User: The target is an archaeal dihydrofolate reductase.

Target sequence: MIAIVVAMTKKGKVIGKDGRLPWDIPEELSHFRKLTKGGAIIMGRKTYESIGHPLPGRPNIVVSRNAGKVPGCEVAGSVPEAVEMAKKHHRDIFIIGGAQIARESFALADTMMLSYIRKDYPGDTFFPEFAEKEWAVEERRDFPEFEFVVYRKRH

Starting minibinder: EKDRIFVYYFKVKLNNGEYLFLYFKHRGKKHSRTRAKLVILDYLEEKGLKADAKDVKLEIKEVKQ

Predicted starting complex, target first:
Amino acid sequence: MIAIVVAMTKKGKVIGKDGRLPWDIPEELSHFRKLTKGGAIIMGRKTYESIGHPLPGRPNIVVSRNAGKVPGCEVAGSVPEAVEMAKKHHRDIFIIGGAQIARESFALADTMMLSYIRKDYPGDTFFPEFAEKEWAVEERRDFPEFEFVVYRKRH
Amino acid sequence: EKDRIFVYYFKVKLNNGEYLFLYFKHRGKKHSRTRAKLVILDYLEEKGLKADAKDVKLEIKEVKQ
């Protein structure tokens, strides 16, 4: 499984402001951690810098055009390269953002696991538009502060 | 912003009811509260310690030079 895992505001699809998440929702954090546990992680350089640490106990692959090393992570020059590197670990693959990485991942992912935050938050970074006709809703779950939706790619 | 230093003070109630107090220093851009909590929860899990996200209290202070 190659899954995009991202939280955004339901209205406006905000995923960040000034390189940070504008919300603090413990139940969504717990949900994210459960979804991605034990999988290989792909993230952009800016997302890695915002987290500041590799996610322990699993492969972490950072997408960056710069050749610099990232301690505790593998580095790929592109999303397709990162996916090929991640496949070698024989685990589910989770692409966790940001916006540019998600945009480049729609062609490669078979699944999207999206959290839609109910409250409005201002932001400067947004989840990219995707061809909704290419994706089928497989699951919806309501939480007090967000709706969780699983999409599967149609053939 | 690359030379700014932030200290993240955590008070964590573990699932066994015990409290753990710890801190990290980070040079660079300030983390969001959610991402700082992600880091500490994953760190604790690696050490075999269990806590829920709701049981993590966080205070962030900038170190002034």

The structures and the effect of every swap are computed predictions, not measurements.

I'm tempted to drop the binder swap Ser32Asp from the panel. Would that mean missing a better binder?

Advisor: Yes, keep it; it is predicted to bind better. This loop position still rests against target Arg20 and Leu21, and the aspartate adds hydrogen bonds to target Ser50 and the Leu21 backbone. These probably help anchor the loop. This design becomes the incumbent, the best so far and the base for further swaps.

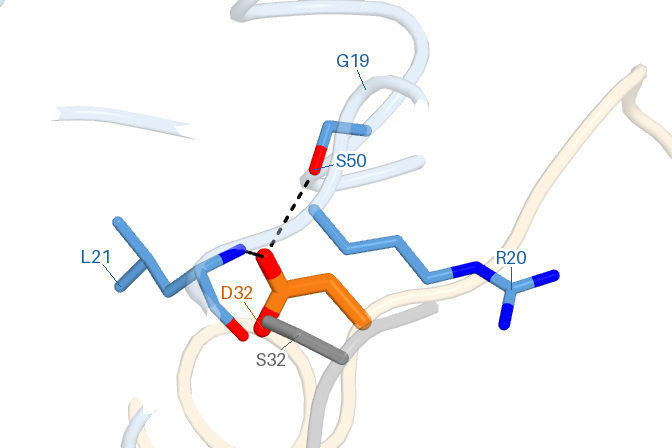
Ser32Asp beside target Arg20, Leu21 and Ser50, with the old side chain gray, the new one orange and target residues blue. Dashes in these pictures mark polar contacts in a single prediction; only those that persist from model to model count as bonds in the text.

User: What is the expected binding outcome of Lys30Pro+Lys37Leu?

Advisor: Probably greatly diminished binding, with no reliable placement on the target. In the incumbent, loop residue Lys30 touches target Gly19, and Lys37, in the binder's first helix, forms a salt bridge with target Asp24. Leucine cannot make that bridge, and proline may strain the loop, but their effects cannot be separated. Neither is kept.

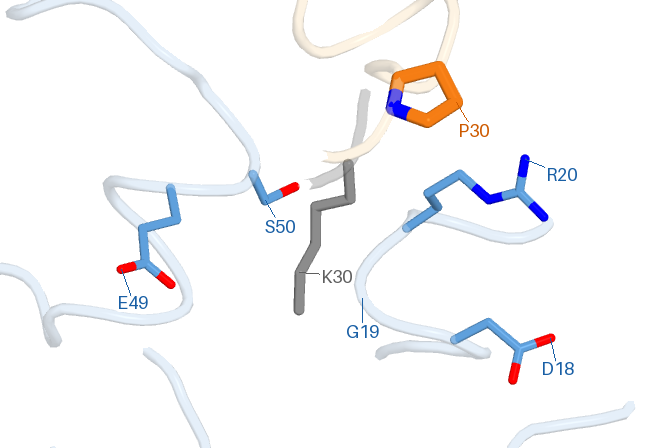
Lys30Pro near target Asp18, Gly19 and Arg20.

User: Does the Lys37Arg variant show enhanced affinity over the incumbent?

Advisor: No, predicted affinity is diminished. Arginine keeps both the positive charge and the salt bridge to target Asp24, so the contacts do not explain the decline. Lys37 stays.

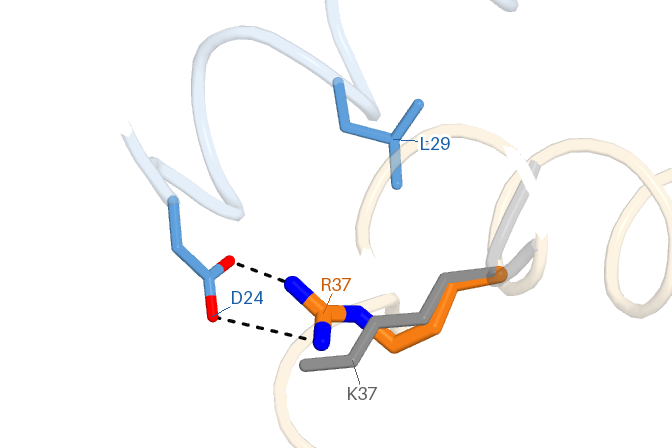
Lys37Arg with target Asp24 and Leu29.

User: Would leaving out Arg35Phe mean missing a better binder?

Advisor: Yes, it is predicted to bind far better. In the first helix, Arg35 lies against target Leu21, Ser50 and Ile51 and hydrogen-bonds to Ser50. Phenylalanine gives up Ser50, keeps Leu21 and Ile51, and reaches target Phe32. An aromatic ring likely suits this hydrophobic patch better than a charged group that is costly to bury. Nearby, binder Asp32 trades its earlier bond to target Ser50 for one between their backbones. This is the new incumbent.

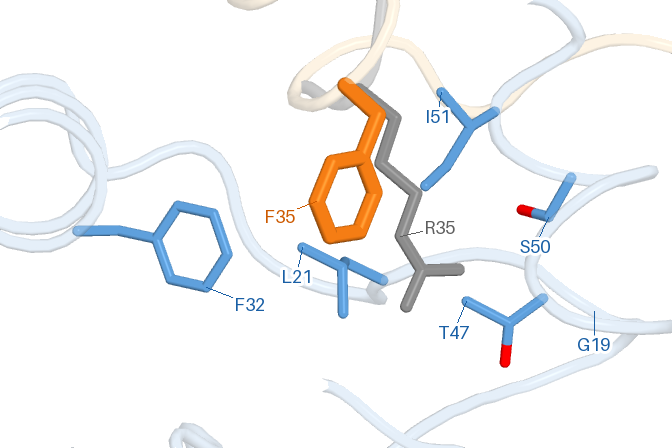
Arg35Phe among target Leu21, Phe32, Ser50 and Ile51.

User: What should I expect from Lys30Gln+Tyr43Leu?

Advisor: Probably improved binding. Position 30 only grazes target Arg20 with either side chain. In the first helix, Tyr43 hardly reaches target Pro56, whereas leucine settles against its nonpolar ring. Some contacts disappear, including binder Leu38 with target Leu55 and a backbone hydrogen bond from binder Leu41 to target Arg33. The closer fit at Pro56 may help, but neither swap is tested alone. Both enter the incumbent.

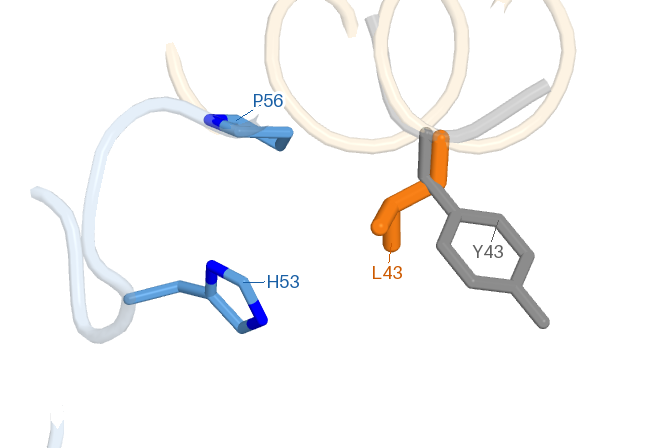
Tyr43Leu beside target His53 and Pro56.

User: Does Leu38Glu+Ala53Trp enhance affinity over the incumbent?

Advisor: No, predicted affinity is greatly diminished, and the bound position becomes uncertain. Binder Leu38 sits against target Leu29, Phe32 and Arg33, so glutamate would bring a charge into a largely hydrophobic site. The small loop residue Ala53 touches target Pro26 and Leu29, where tryptophan may be too bulky. Either could be responsible, and both are discarded.

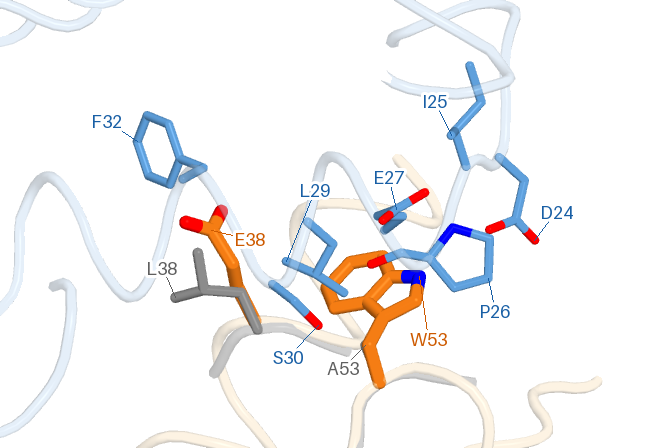
Leu38Glu+Ala53Trp laid onto the earlier design's pose, near target Pro26, Leu29 and Phe32.

User: I'm tempted to drop Lys37Glu. Would I miss a better binder?

Advisor: No, drop it; predicted binding declines. The salt bridge to target Asp24 gives way to neighbouring negative charges, which probably repel. Binder Thr34 also loses its hydrogen bond to the target Trp23 backbone, and binder Lys54 leaves target Pro26. Charge seems to matter here, though the arginine result suggests it is not the whole story.

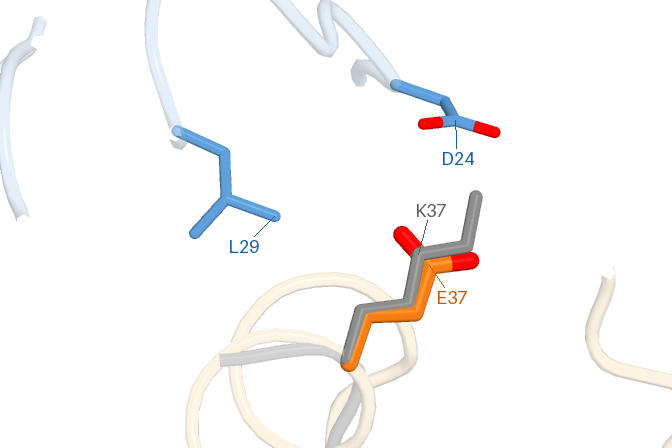
Lys37Glu with target Asp24 and Leu29.

User: What is the expected binding outcome of His31Leu+Phe35Leu?

Advisor: Probably unchanged binding. Binder His31 touches target Gly52, and leucine in that loop position extends to Ser50 and Ile51 as well. At position 35, the smaller leucine keeps target Ile51 but loses Leu21 and Phe32. A gain may offset a loss, or both swaps may be mild. The incumbent stands.

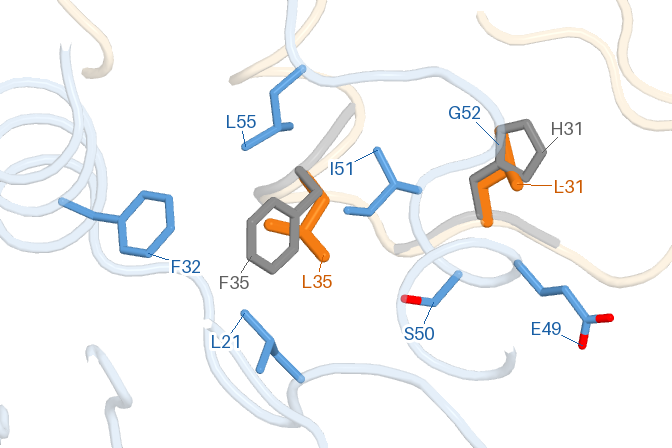
His31Leu+Phe35Leu near target Leu21, Phe32, Ser50, Ile51 and Gly52.

User: Does Phe35Arg show enhanced affinity over the incumbent?

Advisor: No, it is predicted to be diminished. Restoring arginine recovers the hydrogen bond to target Ser50 but gives up target Phe32. Binder Leu38 and Leu41 regain earlier contacts, while binder Val39 loses target Pro56. The result supports the inference that hydrophobic contact is worth more here than the hydrogen bond, and Phe35 stays.

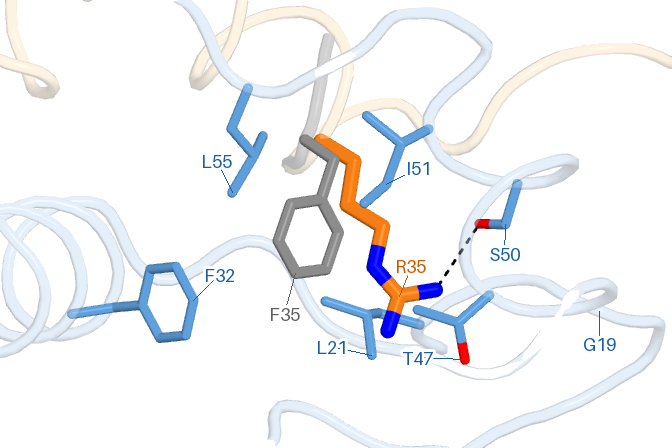
Phe35Arg among target Leu21, Phe32, Ser50 and Ile51.

User: Would skipping Phe35Asn+Leu41Glu cost me a better binder?

Advisor: No, skip it; predicted binding falls sharply, and no dependable complex emerges. Asparagine would put a small polar group where the ring meets target Leu21, Phe32 and Ile51. Glutamate replaces a helix leucine that leans on target Arg33. Losing the hydrophobic anchor is a plausible cause, though the pair does not isolate it.

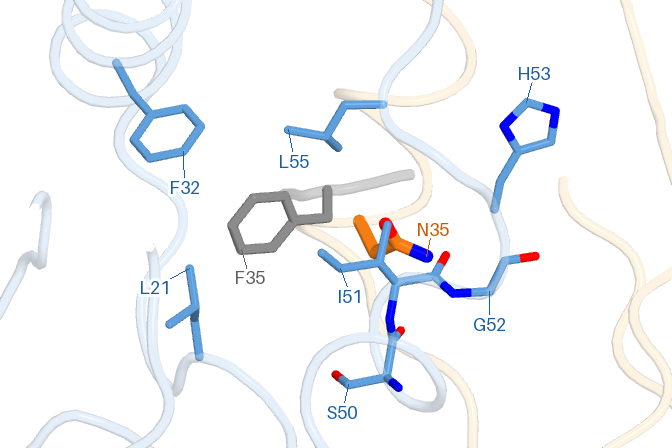
Phe35Asn, with the variant laid onto the earlier design's pose, near target Leu21, Phe32 and Ile51.

User: What is the likely outcome of Glu45Asp?

Advisor: Probably unchanged binding. From the first helix, Glu45 forms salt bridges with target Arg33 and Lys37, and the shorter aspartate scarcely reaches either. Those bridges apparently contribute little, perhaps because water competes well for the charges. The incumbent keeps Glu45.

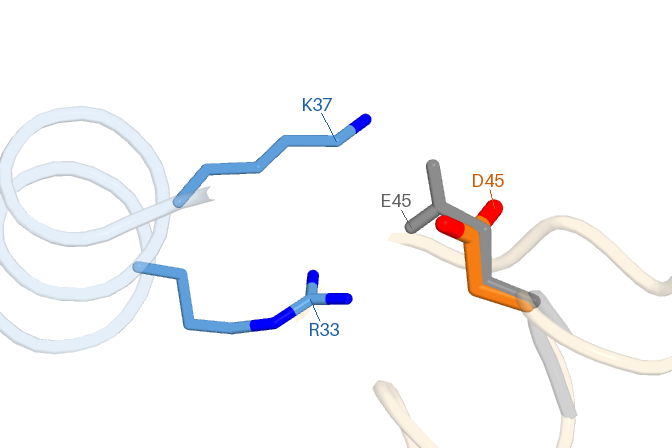
Glu45Asp facing target Arg33 and Lys37.

User: Is affinity enhanced with Leu43Gln+Glu45Gln?

Advisor: No, it is predicted to be comparable. Gln43 keeps the contact with target Pro56 and adds a hydrogen bond to target His53. Gln45 replaces the salt bridges with a hydrogen bond to target Arg33, and binder Thr34 loses its bond to the target Trp23 backbone. Both positions seem to accept neutral polar side chains, but the pair is not adopted.

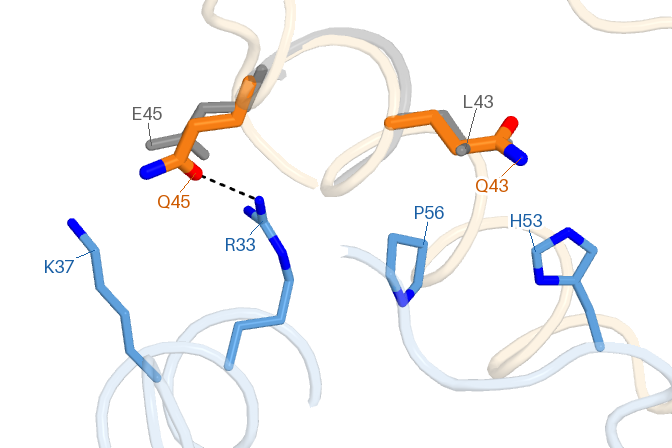
Leu43Gln+Glu45Gln with target Arg33, Lys37, His53 and Pro56.

User: I'm tempted to drop His31Leu+Ala53Glu. Would that mean missing a better binder?

Advisor: Yes, keep it; the prediction is for better binding. Leu31 touches target Gly52 just as histidine does. Glu53 retains alanine's contacts with target Pro26 and Leu29, and reaches further to hydrogen-bond with target Ser30 and form a salt bridge with target Arg33. The bond from binder Thr34 to the target Trp23 backbone is lost. The new polar contacts are a plausible source of the gain, although glutamate is not tested alone. Both swaps join the incumbent.

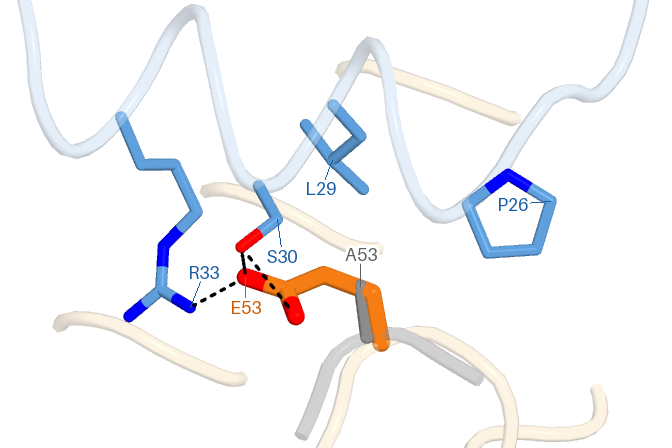
Ala53Glu beside target Pro26, Leu29, Ser30 and Arg33.

User: What is the expected binding outcome of Leu31Trp+Glu53Asn?

Advisor: Probably much weaker binding. Trp31 touches target Ile51 as well as Gly52, and binder Thr34 regains its bond to target Trp23. Asn53 hydrogen-bonds to target Ser30 and Arg33 but, being neutral, cannot keep the salt bridge. The lost charge or the bulky ring could be at fault, though so much contact survives that the size of the drop is hard to explain. Neither is kept.

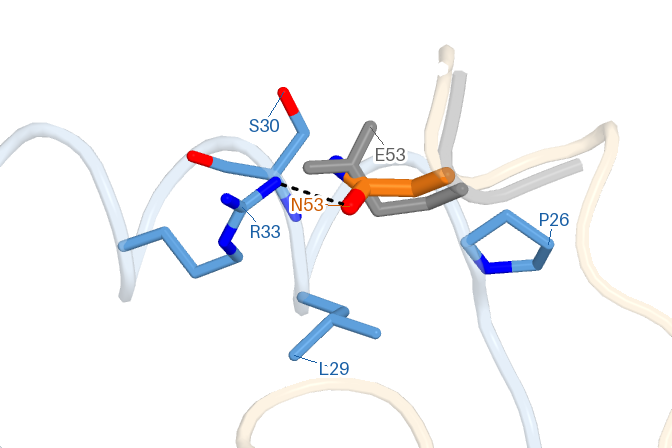
Glu53Asn beside target Pro26, Leu29, Ser30 and Arg33.

User: Does Leu41Gln+Asp42Pro show enhanced affinity over the incumbent?

Advisor: No, predicted affinity is far lower, with no trustworthy binding arrangement. Binder Leu41 rests on target Arg33, while Asp42 forms salt bridges with target Arg33 and Arg58 and touches Pro56. Proline removes that charge and tends to break helices, so it could disturb the whole binding face. Glutamine's share is unknown, and the incumbent stands.

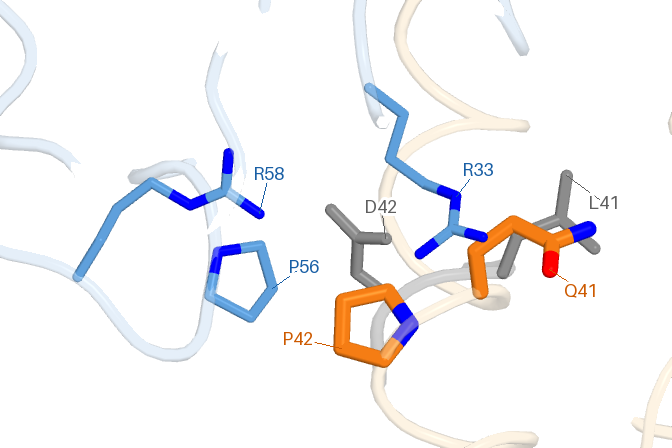
Leu41Gln+Asp42Pro near target Arg33, Pro56 and Arg58.

User: Would I miss a better binder by dropping Lys29Arg?

Advisor: No, it is predicted to bind about the same. In the incumbent, this loop lysine only brushes target Glu49. Arginine finds a hydrogen bond to the backbone of target Lys46, while binder Glu53 loses some close contact with target Arg33. The extra bond brings no evident net benefit, so Lys29 stays.

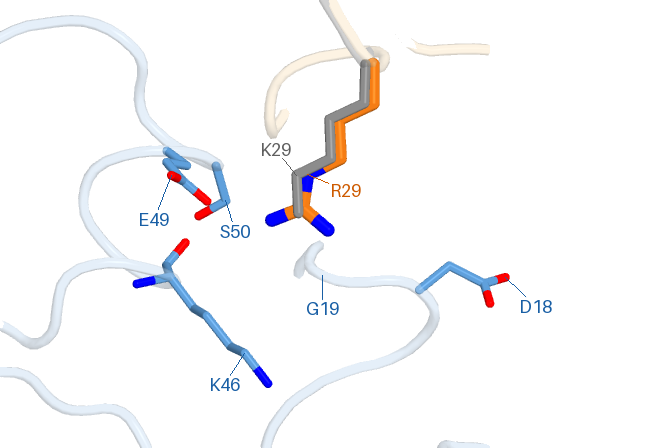
Lys29Arg near target Lys46, Glu49 and Ser50.

User: What should I expect from Leu43Ser?

Advisor: Probably unchanged binding. Serine largely gives up leucine's contact with target Pro56, but binder Glu46 now meets that proline, and binder Leu31 reaches target Ile51. Position 43 evidently does not need a hydrophobic side chain, which cautions against crediting the earlier gain to leucine's fit. Leu43 remains.

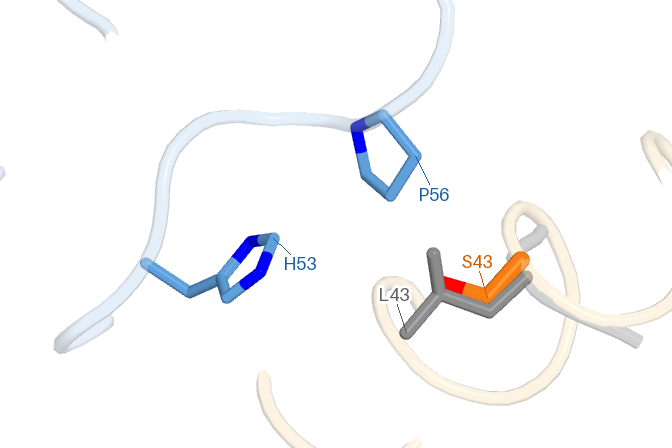
Leu43Ser beside target His53 and Pro56.

User: Does Leu31Pro enhance affinity over the incumbent?

Advisor: No, predicted affinity is greatly diminished. Leucine lies against target Gly52, whereas proline only skims target Arg20, Ser50, Ile51 and Gly52. Binder Glu46 gains contact with target Pro56, to no net benefit. Proline's rigid backbone may distort the loop that positions binder Asp32. Leu31 stays.

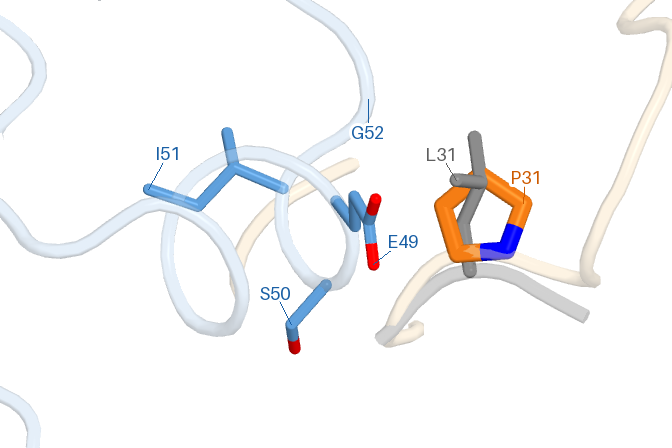
Leu31Pro near target Ser50, Ile51 and Gly52.

User: Which design comes out best overall?

Advisor: The one carrying Lys30Gln+His31Leu+Ser32Asp+Arg35Phe+Tyr43Leu+Ala53Glu. It is predicted to bind far better than the starting design, with a confidently modelled interface.

Final sequence: EKDRIFVYYFKVKLNNGEYLFLYFKHRGKQLDRTFAKLVILDLLEEKGLKADEKDVKLEIKEVKQ

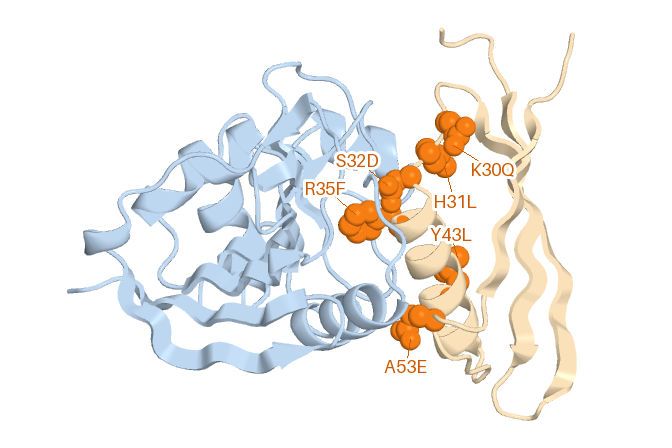
The whole final complex, with the target pale blue, the binder pale orange and side chains that differ from the start as orange spheres.

User: What does this target want from a binder?

Advisor: The predictions favor a helix with a hydrophobic centre and well-placed charges around it. The clearest gain comes from phenylalanine at binder position 35, against target Leu21, Phe32 and Ile51, with binder Thr34 and Leu38 covering target Leu29 alongside. In the preceding loop, aspartate at 32 is favored for its hydrogen bonds to target Leu21 and Ser50.

Opposite target Asp24, lysine at binder position 37 does better than arginine or glutamate. Acidic side chains appear to suit binder position 42, facing target Arg33 and Arg58, and position 53, facing target Ser30 and Arg33, though that evidence comes from paired swaps. Binder positions 29, 43 and 45 tolerate the alternatives tried in the incumbent.

The predictions argue against arginine at binder position 35 and proline at 31. With less certainty, they also discourage proline at 30 or 42, polar replacements at 35, 38 or 41, and tryptophan at 31 or 53.